# Mutating a minibinder against a Marinobacter DUF1850 protein

The target was a DUF1850 domain-containing protein from Marinobacter.

Target sequence: MPIRTGVGLAMLLWAVGPTATAGEDGQSWWVEVLSEQNTLLAQARLPESNEWCLLWNHSVQGFPVADCFRVTEGQLFLDSSHTPDFAAGLGYIEGRGRLESDQNHGYRIEDMNVPIAGNVLPLRVGSNAVRHRVQLGDDTLELSDIAAHRRVDLRITQKRSEGTQHP

Starting minibinder: NEGVEALRRAAKNMRRAMYERQDVPVEFFEEALERLEELFDENEDRLSEDEQQYVDRTIFMGRIYLDQLQ

A model of the two together, with the target as the first chain:
Amino acid sequence: MPIRTGVGLAMLLWAVGPTATAGEDGQSWWVEVLSEQNTLLAQARLPESNEWCLLWNHSVQGFPVADCFRVTEGQLFLDSSHTPDFAAGLGYIEGRGRLESDQNHGYRIEDMNVPIAGNVLPLRVGSNAVRHRVQLGDDTLELSDIAAHRRVDLRITQKRSEGTQHP
Amino acid sequence: NEGVEALRRAAKNMRRAMYERQDVPVEFFEEALERLEELFDENEDRLSEDEQQYVDRTIFMGRIYLDQLQ
Repeated sequence: MPIRTGVGLAMLLWAVGPTATAGEDGQSWWVEVLSEQNTLLAQARLPESNEWCLLWNHSVQGFPVADCFRVTEGQLFLDSSHTPDFAAGLGYIEGRGRLESDQNHGYRIEDMNVPIAGNVLPLRVGSNAVRHRVQLGDDTLELSDIAAHRRVDLRITQKRSEGTQHP
Repeated sequence: NEGVEALRRAAKNMRRAMYERQDVPVEFFEEALERLEELFDENEDRLSEDEQQYVDRTIFMGRIYLDQLQ
């Protein structure tokens, strides 16, 4: 029945350089984009640093908002935020994190160390003009291309880094 | 209209509570956040995209802030 299955398996066995596979701990961290019905819409691997940022644009200014996160010991933390005045959430962070003024009339908050419950970040995804996106080192996951105007959950989870083929 | 204006006010008040009021009773804050979420659900499509983002982010920050109070 699955004709290609037999061939693919043989090639993978040839690549048995099992050398590459099991040696990596077998685990890596991923961001999953889930619909309200918990359907997986997209996913991407976090960089080796386990850091990533959620970015989006103001429609008028084109000024990107950036909330940056890290995974430490299995827990997702919000670590920094660079926002226009009103989006900064400065009130509750004043005792947690270090506020710095941006010369472009925004605020940057560093060292927030705010744990994100359940490693799940709910988000109402904006239009392609808003361009909600996840920055993953040099890679970008374009949320507005996938789910504009929808509510999604960004779930951070650990997976086998090598499922079938090693990158 | 009145629902949209109530939503804008609720979001602004939520941010003031987080930024300027450190003694807000947890129950009051929780009620305010729940009301903000309800207003957003009812009126979100009547907001500009900038306002939708502003409110969604306010709710996100409010949830974090609430967790920190408990």

All structures and binding effects here are computed estimates, and none has been tested experimentally.

## Round 1: R15A

R15A shortened Arg15, in the binder's first helix, which only grazed the target's Ala87 and Gly89.

The predicted outcome for engagement of the target was a large loss, so the starting design remained the running best. The variant had no reliable binding pose. Such faint contacts do not explain so large an effect.

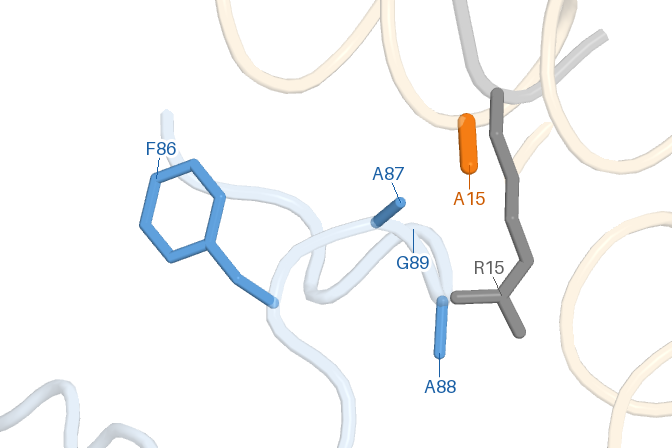
R15A near target Phe86, Ala87, Ala88 and Gly89, with the old side chain gray, the new one orange and target residues blue. Only one of the repeated predictions is pictured each time, with dashes for its possible hydrogen bonds; only those that persist from model to model count as bonds in the text.

## Round 2: Q53E and F60Y

Both mutations lay in the binder's third helix. Gln53 rested against the target's Trp56 and Val130, and Phe60 against its Leu78, Ile116 and Leu121.

For this variant, the predicted strength of binding shrank sharply, and the pair was dropped. No dependable placement emerged. A new charge and a new hydroxyl beside nonpolar surfaces could each be costly to strip of water, but their effects were not separated.

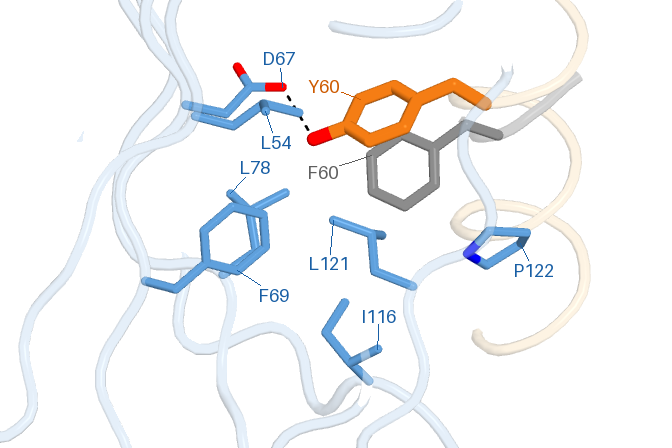
F60Y among target Leu78, Ile116, Leu121 and their neighbors.

## Round 3: E49Y and Q53E

Q53E was now paired with E49Y, also in the third helix. The binder's Glu49 hydrogen-bonded to the side chain and backbone of target Ser127 and, like Gln53, touched target Val130.

Swapping in the pair left a predicted weaker binder, which was not kept. Tyr49 bonded to the backbone of target Asn57 and lay against Ser59, Ala129 and Val130, while Glu53 met target Trp56 and His58. The Ser127 bonds were gone, as was the hold of binder Asp56 on target Arg124. These losses may have outweighed the added packing.

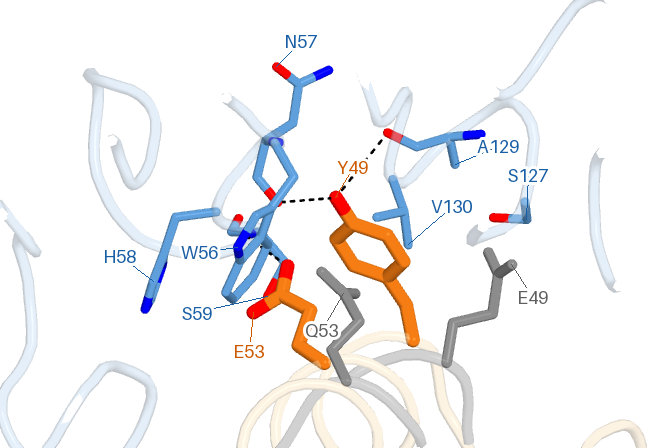
E49Y and Q53E near target Trp56, Ser59, Ser127 and Val130.

## Round 4: E49Q and D50N

Two neighboring binder acids became amides. Glu49 bonded to target Ser127, and Asp50 to the side chain and backbone of target Ser59.

The complex was predicted to bind far less tightly than the running best, which stayed in place. The variant's pose was uncertain. Carboxylates accept hydrogen bonds more strongly than amides, so one or both loop anchors may have weakened.

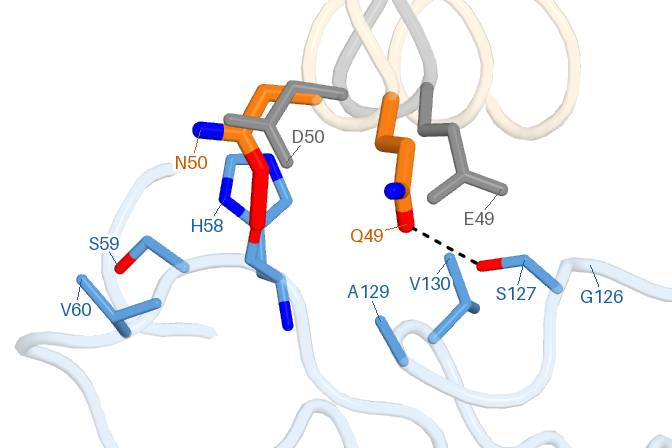
E49Q and D50N beside target Ser59, Ser127 and Val130.

## Round 5: E49D and M61W

E49D shortened the binder acid that met target Ser127 and Val130. M61W enlarged Met61, a third-helix residue with no lasting target contact.

When the pair was modeled, the complex was stabilized, and it became the running best. Asp49 kept the Val130 contact and the bond to the Ser127 side chain, though not its backbone. Trp61 settled against target Leu78, Leu90, Gly91 and Met112, while binder Tyr19 lost its bond to the Leu90 backbone. The indole's cover of this nonpolar patch is a plausible source of the gain, although neither mutation was tried alone.

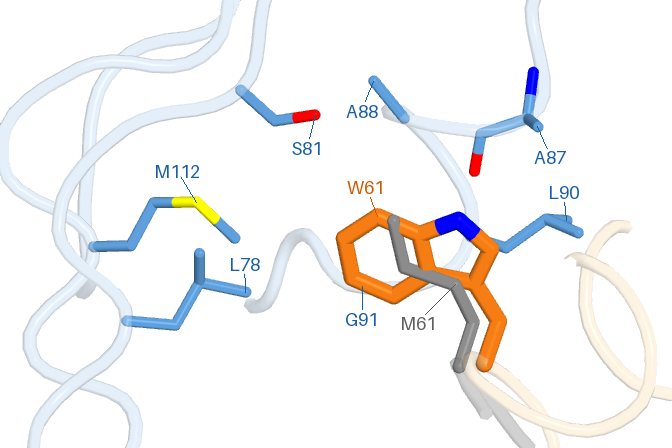
M61W beside target Leu78, Leu90, Gly91 and Met112.

## Round 6: R15Y and D50N

In the running best, binder Arg15 lay against target Leu90, and binder Asp50 bonded to target Ser59. They became tyrosine and asparagine.

The predicted outcome for target engagement was a large loss, and both were discarded. The binder shifted, with Tyr15 just brushing target Phe86 and Asn50 still bonded to Ser59. Binder Tyr54 and Arg57 found new partners, but Glu44 stopped packing against target Arg124 and Phe60 left target Leu78. The altered seating probably gave up more than it gained.

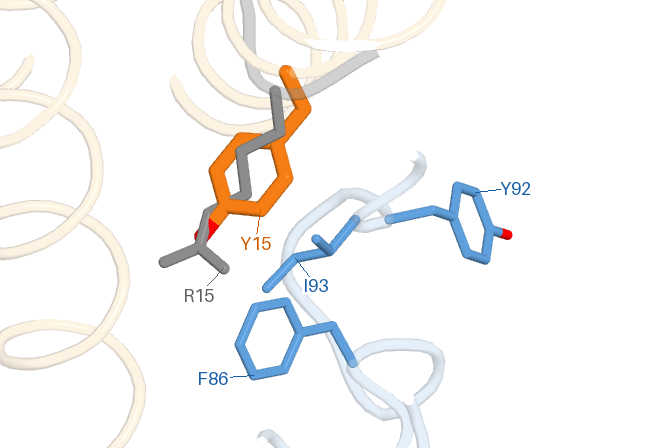
R15Y near target Phe86, Tyr92 and Ile93, with the earlier binder superimposed on the variant's pose.

## Round 7: R15Q

R15Q alone replaced the binder arginine resting on target Leu90 with a shorter, neutral side chain.

The variant's predicted binding strength shrank, so Arg15 stayed. Gln15 still touched Leu90, leaving the contacts uninformative. Together with the alanine result, this suggested that arginine's reach or charge mattered.

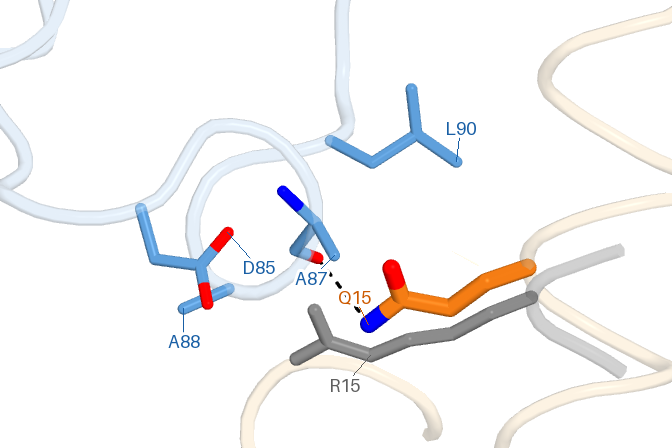
R15Q near target Asp85, Ala87, Ala88 and Leu90.

## Round 8: Y19R and E20N

Both mutations fell in the binder's first helix. Tyr19 leaned on target Phe86 and Leu90, while Glu20 had no persistent partner.

Swapping them in left a binder predicted to be about equally good, and the running best was retained. Arg19 touched target Ala88, and Asn20 remained uninvolved. Binder Arg57 gained a bond to target Ser81, while binder Asp56 lost its packing on target Arg124. The tyrosine's ring appeared replaceable.

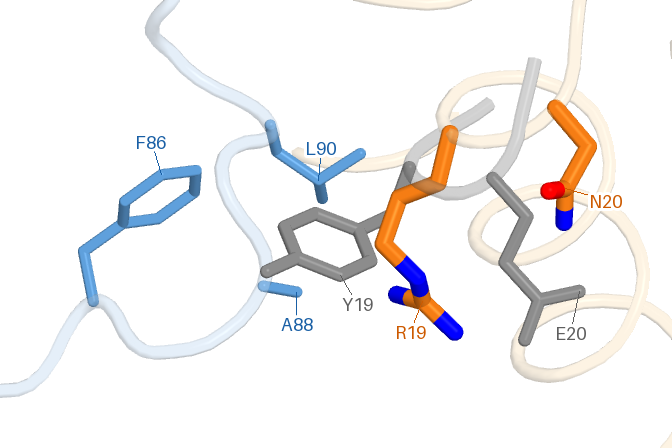
Y19R and E20N near target Phe86, Ala88 and Leu90.

## Round 9: Y19P and D41P

Prolines replaced binder Tyr19, which touched target Phe86 and Leu90, and second-helix Asp41, which formed a salt bridge with target Arg151.

The complex was predicted to bind about as tightly as the running best, and was not adopted. Pro19 made no sustained contact, and Pro41 rested against Arg151. Although proline often strains helices, the pair was tolerated, suggesting that neither original interaction was essential.

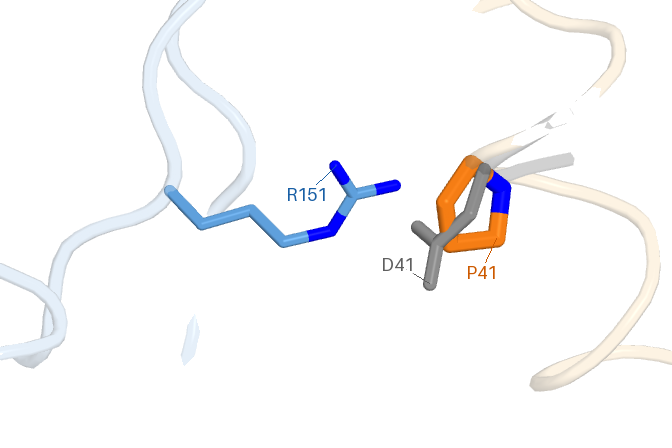
D41P beside target Arg151.

## Round 10: D50N and Q53I

D50N neutralized the binder's partner for target Ser59. Q53I put a branched, nonpolar residue where binder Gln53 met target Trp56 and Val130.

When these were modeled, the complex was strongly destabilized, and neither was kept. Ile53 retained its partners and added target His132, but Asn50 hardly reached Ser59, and binder Asp49 came off target Val130. The start of the third helix may have loosened. Every D50N variant had fared badly, though always with a second mutation.

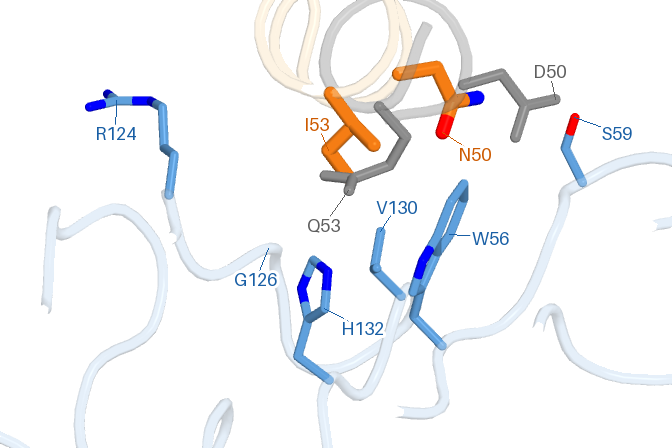
Q53I and D50N near target Trp56, Ser59, Val130 and His132.

## Round 11: Q53E and D56E

Glutamates replaced binder Gln53, beside target Trp56 and Val130, and binder Asp56, which packed against target Arg124 and bonded to its backbone.

The predicted outcome for engagement was a large loss, leaving the running best unchanged. Glu53 bonded to target Trp56 but left Val130, while Glu56 kept the Arg124 contacts. A charge beside nonpolar groups or the longer acid at position 56 could have been responsible.

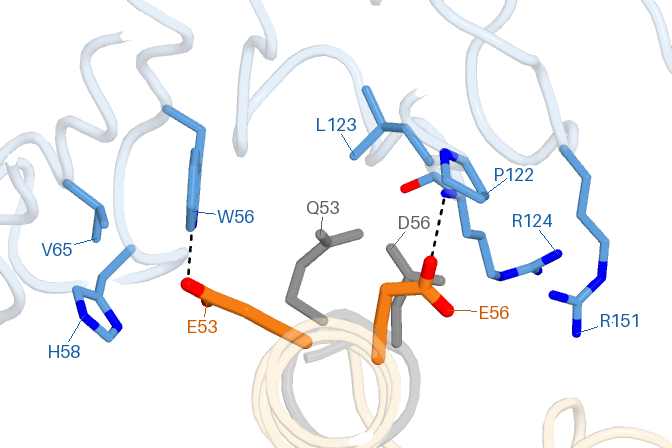
Q53E and D56E near target Trp56, His58 and Arg124.

## Round 12: R57H

R57H altered Arg57 in the binder's third helix, which lay against target Trp56 and formed a salt bridge with target Asp67.

The variant's predicted binding strength fell steeply, and arginine was retained. His57 touched Trp56 but lost the salt bridge, and the binder moved. Despite new contacts elsewhere, binder Glu44, Asp49 and Phe60 lost packing on target Arg124, Val130 and Leu78, respectively. The long, charged arginine probably helped fix the helix's position.

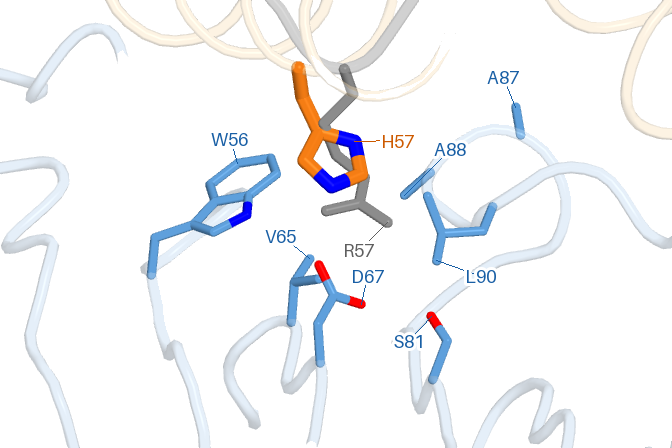
R57H near target Trp56, Asp67 and Ser81.

## Round 13: Q68E

Q68E added a charge near the end of the binder's third helix, where Gln68 now only skimmed target Ile93 and Val114.

Swapping in Q68E left a predicted stronger binder, which became the running best. Glu68 formed a salt bridge with target Arg96, and binder Tyr19 regained its contacts with target Gly91 and the Leu90 backbone. Pairing opposite charges likely secured this end of the helix.

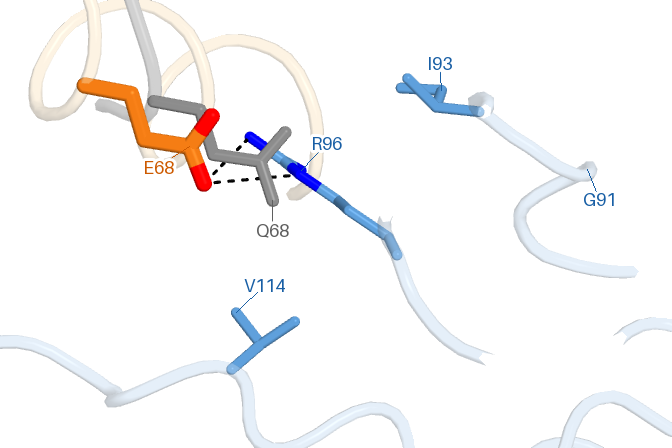
Q68E near target Ile93, Arg96 and Val114.

## Round 14: D50H and I64D

Binder Asp50, which touched target His58 and bonded to Ser59, became histidine. Third-helix Ile64, which rested on target Val114, became aspartate.

The complex was predicted to bind much less tightly than the running best, and was set aside. No trustworthy pose was found. Losing the carboxylate at Ser59 and pressing a charge against valine were both plausible causes.

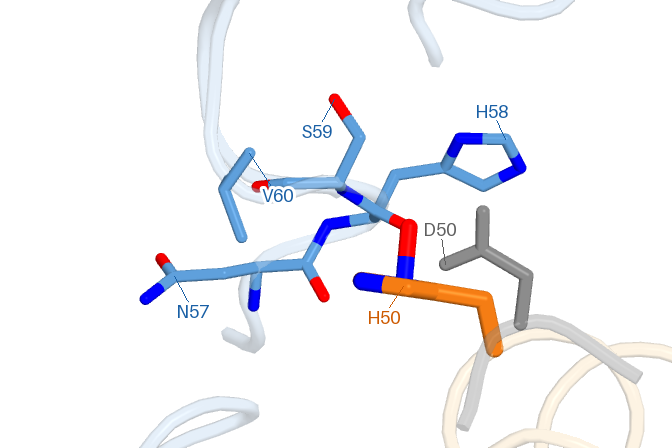
D50H near target Asn57, His58, Ser59 and Val60.

## Round 15: D56E

D56E was tried alone, lengthening the binder acid that packed against target Arg124 and bonded to its backbone.

When D56E was modeled, the complex was greatly destabilized, so Asp56 stayed. Glu56 kept both interactions, but binder Glu44 lost its packing on Arg124, and binder Tyr19 its bond to target Leu90. The extra methylene may have disturbed a close fit. It could also account for the loss in round 11, leaving Q53E's share there unknown.

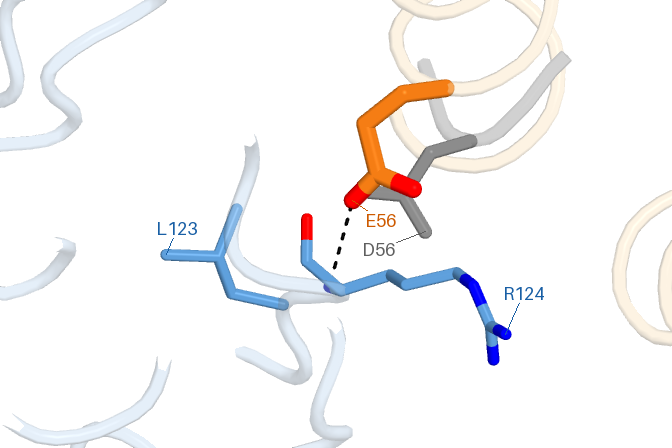
D56E beside target Leu123 and Arg124.

## Round 16: D41Y and D67Q

Two binder acids became neutral. Asp41 formed a salt bridge with target Arg151, while third-helix Asp67 scarcely touched target Ala117.

The predicted outcome for engagement was an improvement, and the pair joined the running best. Tyr41 packed against Arg151, and Gln67 bonded to the backbone of target Pro115. Binder Arg15 and Arg21 gained packing on target Leu90 and Ile93, while Tyr19 lost its Leu90 bond and Gly91 contact, and Asp56 its Arg124 packing. An aromatic ring can suit arginine's flat cation, and glutamine can donate a hydrogen bond to a backbone carbonyl, so either may have helped.

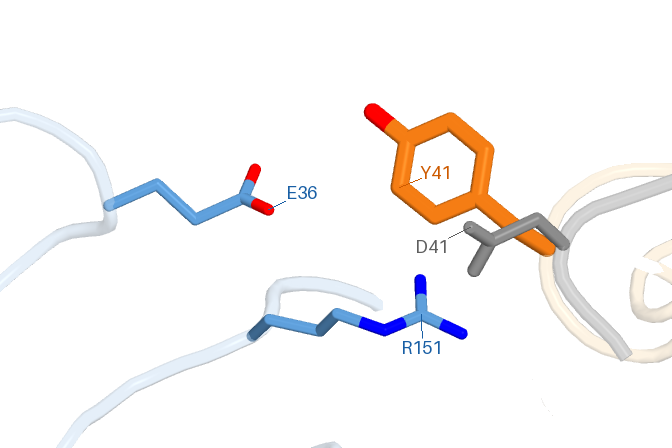
D41Y near target Glu36 and Arg151.

## Round 17: Q53E and R57E

Binder Gln53 and Arg57, both against target Trp56, became glutamates. Gln53 also touched target Val130 and bonded to His132, while Arg57 paired with target Asp67.

For this variant, predicted binding strength dropped sharply, and it was discarded. Glu53 bonded to target Trp56 and Ser59 and touched His58, but Glu57 only brushed target Thr83 and Ala88. As with R57H, the salt bridge vanished, and an acid near target Asp67 may have added repulsion.

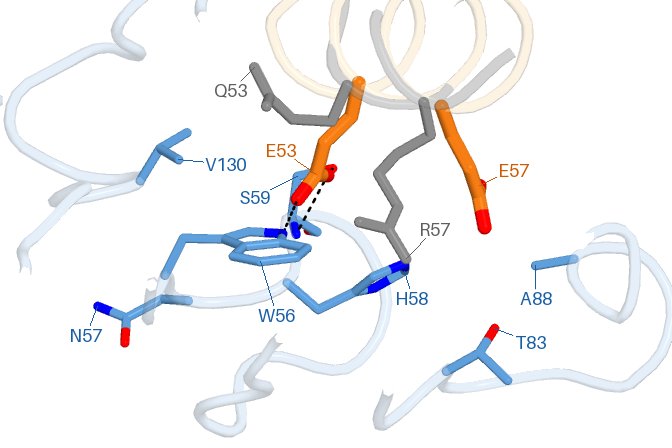
Q53E and R57E near target Trp56, Ser59, Thr83 and Ala88.

## Round 18: I64L

I64L exchanged the binder isoleucine resting on target Val114 for its isomer.

The swap left a binder predicted to be about equally good, so Ile64 remained. Leu64 made the same contact, suggesting that nonpolar bulk mattered more than branching.

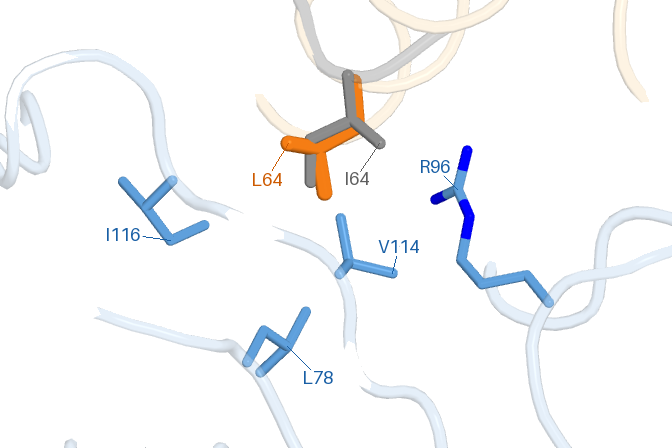
I64L near target Leu78, Arg96, Val114 and Ile116.

## Round 19: E44D

E44D shortened Glu44 in the binder's second helix, which packed against target Arg124 and formed salt bridges with Arg124 and Arg151.

The complex was predicted to bind about as tightly as the running best, and Glu44 was kept. Asp44 preserved these interactions, perhaps because the flexible arginines could accommodate either acid.

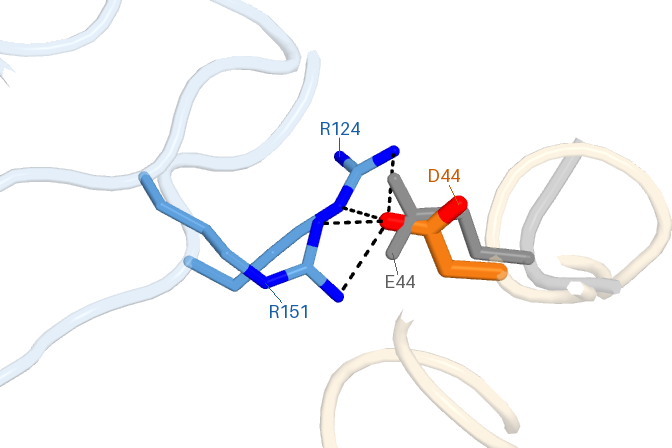
E44D beside target Arg124 and Arg151.

## The overall best design

The best design came from round 16 and carried D41Y, E49D, M61W, D67Q and Q68E. It was predicted to bind far better than the starting design, with a confidently modeled interface.

Final sequence: NEGVEALRRAAKNMRRAMYERQDVPVEFFEEALERLEELFYENEDRLSDDEQQYVDRTIFWGRIYLQELQ

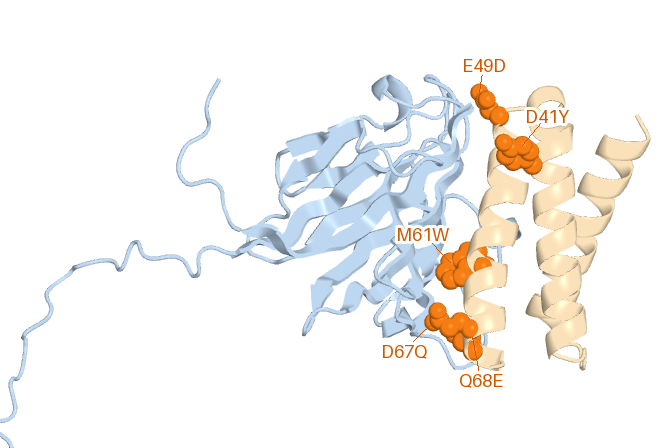
The final complex, with the target pale blue, the binder pale orange and side chains differing from the start as orange spheres.

## What this target wants from a binder

The predictions favored a third helix with a nonpolar center: binder Phe60 against target Leu78 and Leu121, Trp61 over target Leu78, Leu90 and Met112, and isoleucine or leucine at position 64 against target Val114.

Around that center, they favored matched polar partners. Binder Arg57 paired with target Asp67, Glu68 with target Arg96, and either acid at position 44 with target Arg124 and Arg151. Binder Asp49 and Asp50 suited target Ser127 and Ser59, and Gln53 fitted beside target Trp56, Val130 and His132. Binder Tyr41 and Gln67 were favored as a pair, while positions 19 and 20 appeared permissive.

The clearest changes to avoid were replacing binder Arg15 or Arg57 and lengthening Asp56. Variants that altered binder positions 50 or 53, or added polarity at 60 or 64, were also predicted to bind worse, though each carried another mutation that could share the blame.